# Fitting a minibinder to an AraC family regulator

The starting design is an 84-residue minibinder that rests a strand and a helix against the helices of its target, an AraC family transcriptional regulator from Actinomycetes.

Target sequence: MLSGIRSAGASVSQASLDPPWTIRFTGGAPLTMLTVISGGGSVILPDGTALGIGAGDTALVRGPDPFHLADDPASPRRVHRNHEIDCLEPDPVCGPDGAPPGAFPRHDGLRGDGLPATDLPTAGASNDGLPSEAPEGATTLIVAAYRATRSRHERLLRTLPPTLVLNEEQPENVFWLDAAKDALSRRHLPGGQALVDRVVDMGLVCSLACWFEQEGADAPAWYRGAVDPVTGPALEAVHRRPHEAWTVGALAARAGVSRALFAKRFTEVMGQSPLGYLTEWRMYTAEELLSDPDLSVAKVAGAVGYADPSSFSTAFKRLRGLSPREFRLRNMLSGPGAAPVSGTGSGHGS

Starting binder: MPKPKLLERDGNSWTFQLSEDVAVDITAERRDDGSRSATVIERYVDGEILYAYELNFHDVPASPEEVAERLARWLRFLNFLDGL

All structures and shifts in binding described here come from computation, with nothing measured. Each variant alters the incumbent, the best binder so far.

## 1. Threonine in place of His58

What does threonine do in a loop where His58 makes a backbone hydrogen bond to target Asp178?

Predicted affinity is lower, so histidine stays. Thr58 finds no lasting partner, and its branched side chain may shift the loop away from Asp178.

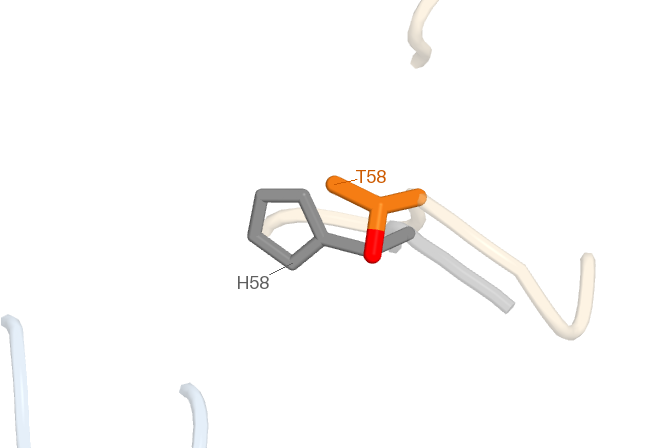
Threonine (orange) in place of His58 (gray), with no target residue near enough to appear in blue. These views use one predicted model apiece and draw its polar contacts as dashes; the discussion ignores those that don't recur across predictions.

## 2. Isoleucine in place of Leu55

Strand residue Leu55 only brushes target Phe175, Ala179, Leu195 and Val199. How does its isomer fare?

It scores below the incumbent and is dropped. The complex cannot be modelled reliably, so contacts offer no explanation.

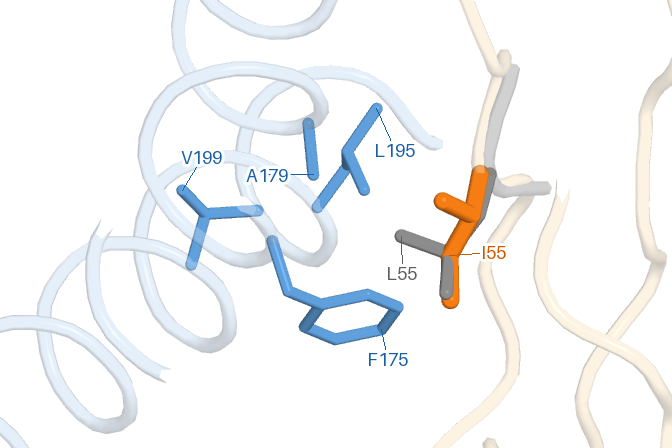
Isoleucine in place of Leu55, overlaid on the earlier pose beside target Phe175, Ala179, Leu195 and Val199.

## 3. Phenylalanine in place of Tyr44

What follows from removing the hydroxyl of Tyr44, a strand residue that grazes target Met1?

Predicted affinity is much higher, and this variant becomes the incumbent. Phe44 has no steady target contact, but binder Pro2 now meets target Val227, while binder Glu20 gains a backbone hydrogen bond to target Glu236 and a salt bridge with Arg241. The benefit seems indirect, perhaps through how the binder settles.

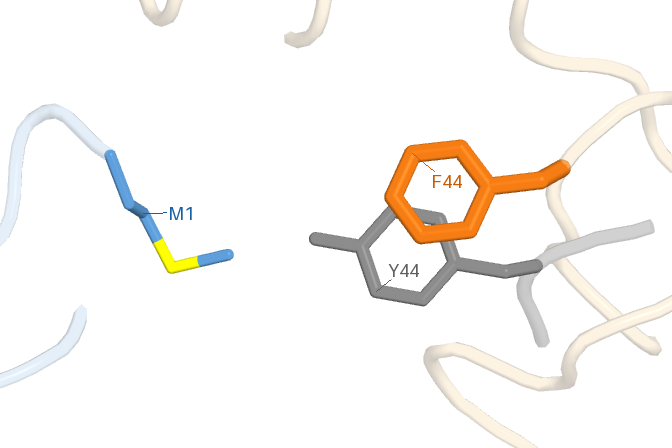
Phenylalanine in place of Tyr44, with target Met1.

## 4. Tyrosine in place of His58

His58 now hydrogen-bonds to target Asp178 and Asp182, also lying against the latter. How does a larger ring compare?

Tyrosine is predicted to destabilize the complex greatly and is discarded. It keeps those contacts, although binder Glu20 loses its bond to target Glu236. That hardly explains so large a drop.

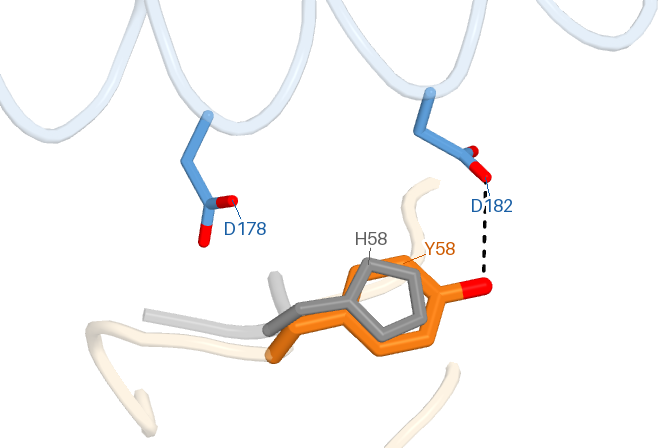
Tyrosine in place of His58, with target Asp178 and Asp182.

## 5. Serine in place of Glu42

Strand residue Glu42 forms a salt bridge with target Arg198. What happens with a small, neutral side chain?

The variant scores far below the incumbent, so glutamate remains. No dependable pose emerges, but serine presumably lacks the reach and charge to pair with Arg198.

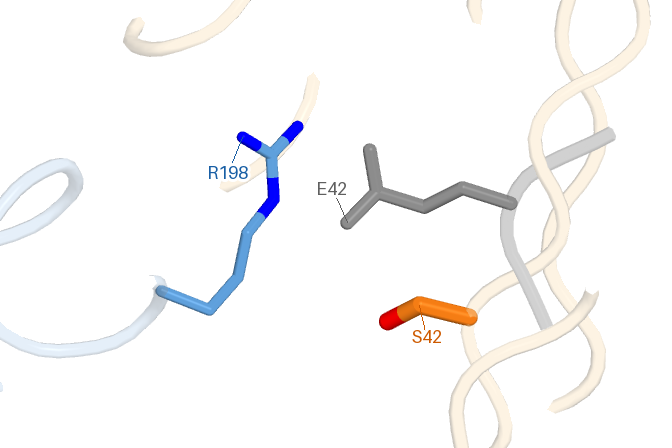
Serine in place of Glu42, overlaid on the earlier pose beside target Arg198.

## 6. Phenylalanine in place of Trp74

From the binder's helix, Trp74 touches target Glu172 and Cys206 and hydrogen-bonds to the former. What does a smaller aromatic do?

Predicted affinity is about the same, and tryptophan stays. Phe74 lies against target Arg198, Asp201, Met202 and Val205. This packing, with contact changes elsewhere, may offset the lost hydrogen bond.

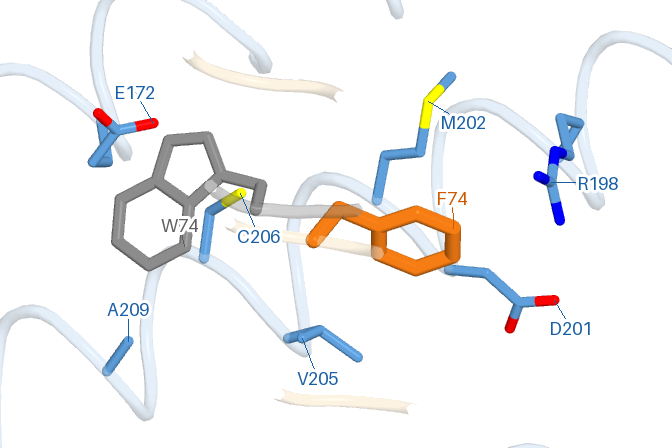
Phenylalanine in place of Trp74, with target Glu172, Arg198, Asp201, Met202, Val205 and Cys206.

## 7. Arginine in place of Tyr51

Strand residue Tyr51 leans on target Met1 and Arg198. How is a positive charge received here?

Arginine is predicted to stabilize the complex and is carried forward. It still lies against Arg198 despite their like charges, while binder Arg73 loses its salt bridge with target Glu172. Arginines can stack, but the contacts leave the gain unexplained.

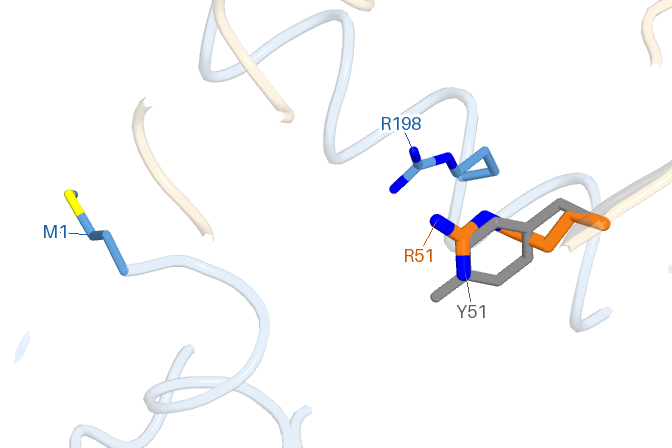
Arginine in place of Tyr51, with target Met1 and Arg198.

## 8. Arginine in place of Leu71

What about arginine on the helix, where Leu71 just reaches target Met202?

Predicted affinity is far lower, and leucine is retained. The pose is uncertain; a charge here may disturb nonpolar packing within the binder or at the interface.

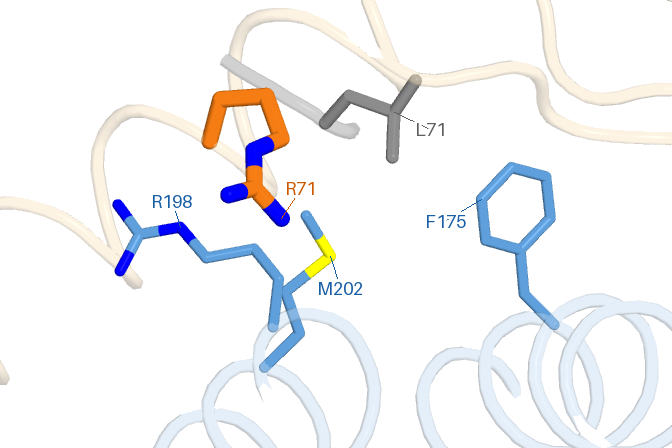
Arginine in place of Leu71, overlaid on the earlier pose beside target Phe175, Arg198 and Met202.

## 9. Leucine in place of Phe57, isoleucine in place of Val60 and Asp82

Phe57 and Val60 cover the target around Phe175 and Asp178, while Asp82 hydrogen-bonds to the backbone of target Ser3. What do these substitutions do together?

They score far below the incumbent and are rejected. There is no trustworthy pose. Lost aromatic packing or a lost hydrogen bond could matter, but no single substitution can be blamed.

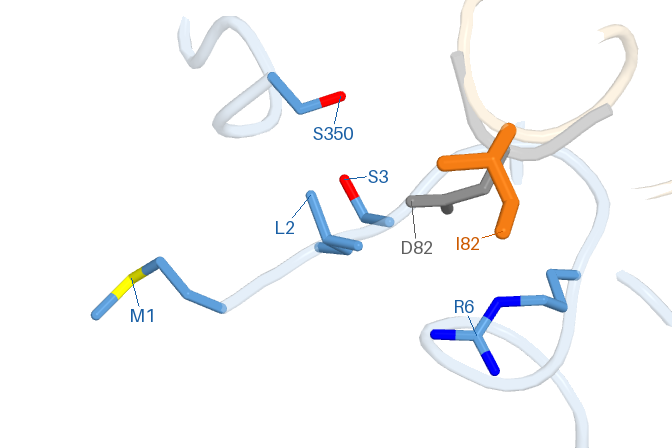
Isoleucine in place of Asp82, with target Met1, Leu2, Ser3 and Arg6.

## 10. Lysine in place of Pro61, isoleucine in place of Leu78, methionine in place of Leu84

Pro61 has no stable target partner, and helix residue Leu78 touches target Leu2, Arg198, Asp201 and Val205. Terminal Leu84 rests on target Leu156, His239 and Trp281, with backbone bonds to Arg152 and His153. How does this combination fare?

It scores above the incumbent, and all three are kept. Lys61 stays free, Ile78 adds target Met202, and Met84 adds target Trp222 while losing the His153 bond. Broader nonpolar packing may help, though individual contributions cannot be separated.

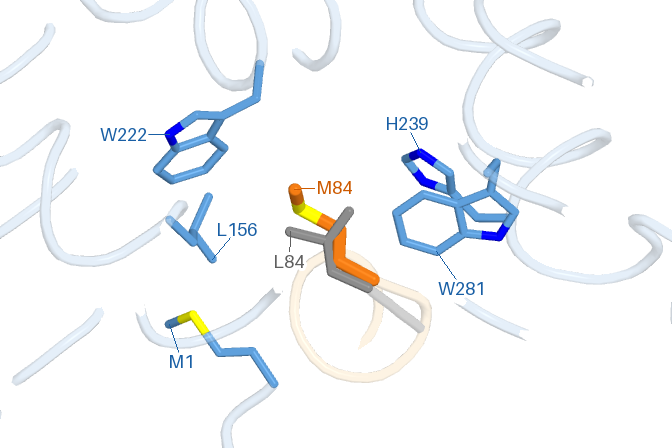
Methionine in place of Leu84, with target Leu156, Trp222, His239 and Trp281.

## 11. Isoleucine in place of Val60, leucine in place of Phe77, glutamate in place of Asp82

Val60 touches target Val174, Phe175 and Asp178; Phe77 nestles among target Val205, Leu208, Ala209, Trp222 and Tyr223; Asp82 bonds to the target backbone at Leu2 and Ser3. What is the net effect of replacing them?

The variant scores about level with the incumbent, which stays. On the target, Ile60 loses Val174, Leu77 keeps only Val205, and Glu82 trades the backbone bonds for a salt bridge with Arg198, near like-charged Asp201. The bridge may compensate for thinner packing.

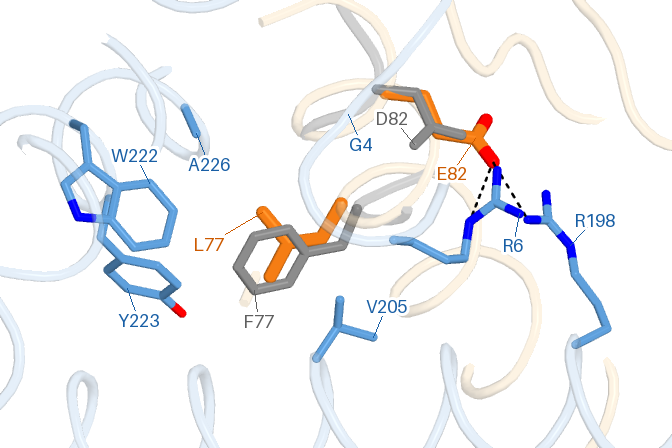
Glutamate in place of Asp82 and leucine in place of Phe77, with target Arg198, Val205, Trp222 and Tyr223.

## 12. Tyrosine in place of Ala62

Loop residue Ala62 touches target Phe175. What does a ring do here?

Predicted affinity is essentially unchanged, so alanine remains. Tyr62 meets the same partner, suggesting that the extra bulk adds little useful contact.

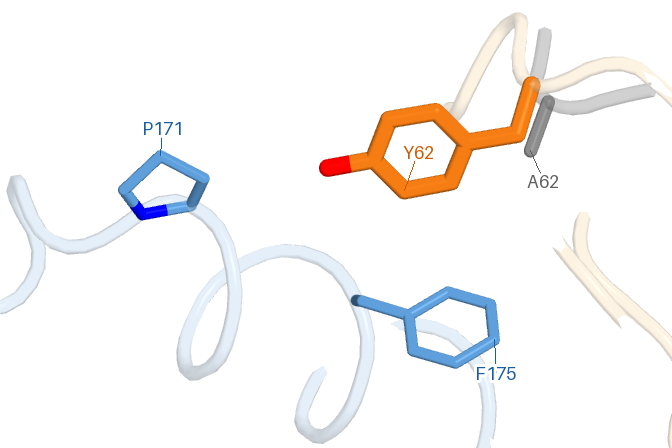
Tyrosine in place of Ala62, with target Pro171 and Phe175.

## 13. Histidine in place of Trp74

Trp74 now spans target Glu172, Phe175, Trp176, Met202, Val205 and Cys206. How does a small, polar ring behave?

Histidine is predicted to destabilize the complex severely and is set aside. It retains only Glu172 and Cys206, the binder shifts, and its Glu20 loses salt bridges with target Arg241 and Arg254. Since phenylalanine is tolerated in an earlier incumbent, nonpolar surface probably matters here.

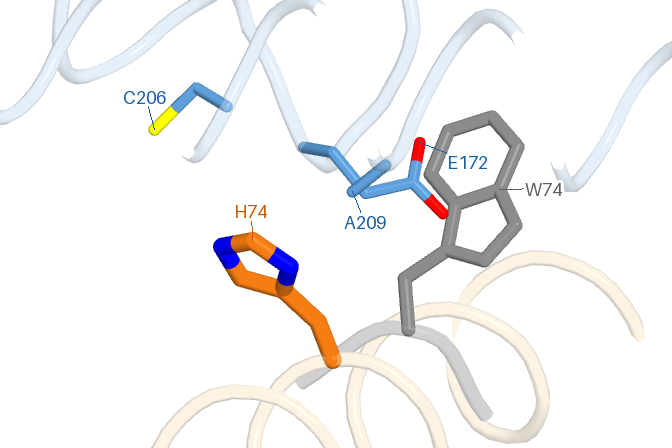
Histidine in place of Trp74, with target Glu172, Cys206 and Ala209.

## 14. Glutamine in place of Ser19

Strand residue Ser19 scarcely reaches target Arg240. What comes of a longer polar side chain?

The variant scores roughly even and is not adopted. Gln19 lies against Arg240 and hydrogen-bonds to it, perhaps merely replacing bonds to water.

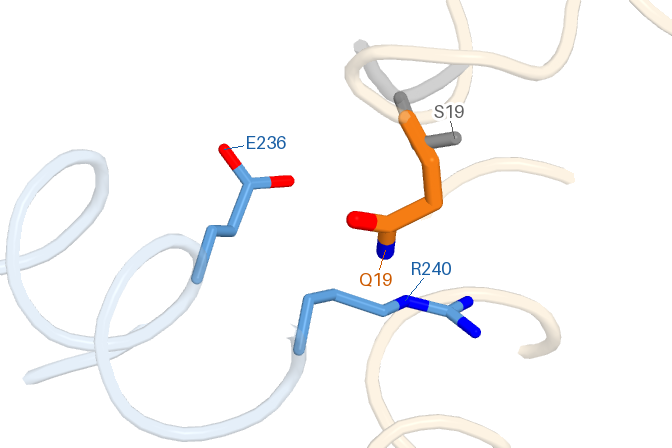
Glutamine in place of Ser19, with target Glu236 and Arg240.

## The best design and what the target wants

Variant 10 is the overall best, with predicted affinity far higher than at the start. Its new residues are Phe44, Arg51, Lys61, Ile78 and Met84.

Final binder: MPKPKLLERDGNSWTFQLSEDVAVDITAERRDDGSRSATVIERFVDGEILRAYELNFHDVKASPEEVAERLARWLRFINFLDGM

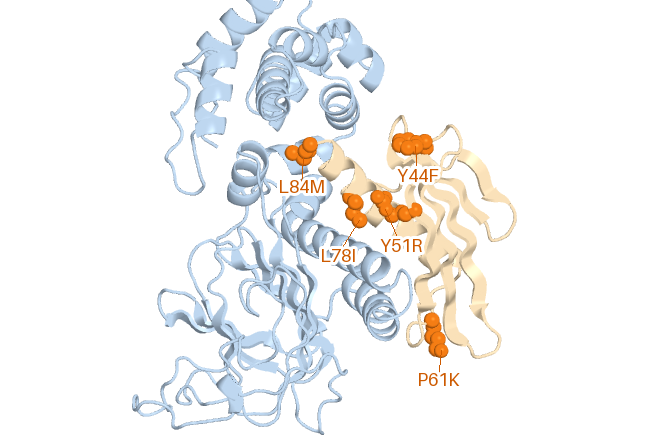
The final complex, with the target pale blue, the binder pale orange and substituted side chains as orange spheres.

The predictions favor a broad nonpolar interface. Binder Phe57 and Val60 cover target Phe175; binder Trp74, Phe77 and Ile78 surround target Val205; and binder Leu81 and Met84 meet target Trp222. Polar links flank these patches, joining binder Glu42 to target Arg198, binder His58 to target Asp178 and Asp182, and binder Glu20 to target Arg241 and Arg254.

In the binder, the predictions prefer phenylalanine at 44, arginine at 51 and a hydrophobic aromatic at 74. They argue against serine at 42, isoleucine at 55, threonine or tyrosine at 58, arginine at 71, histidine at 74, and the combination of leucine at 57 with isoleucine at 60 and 82.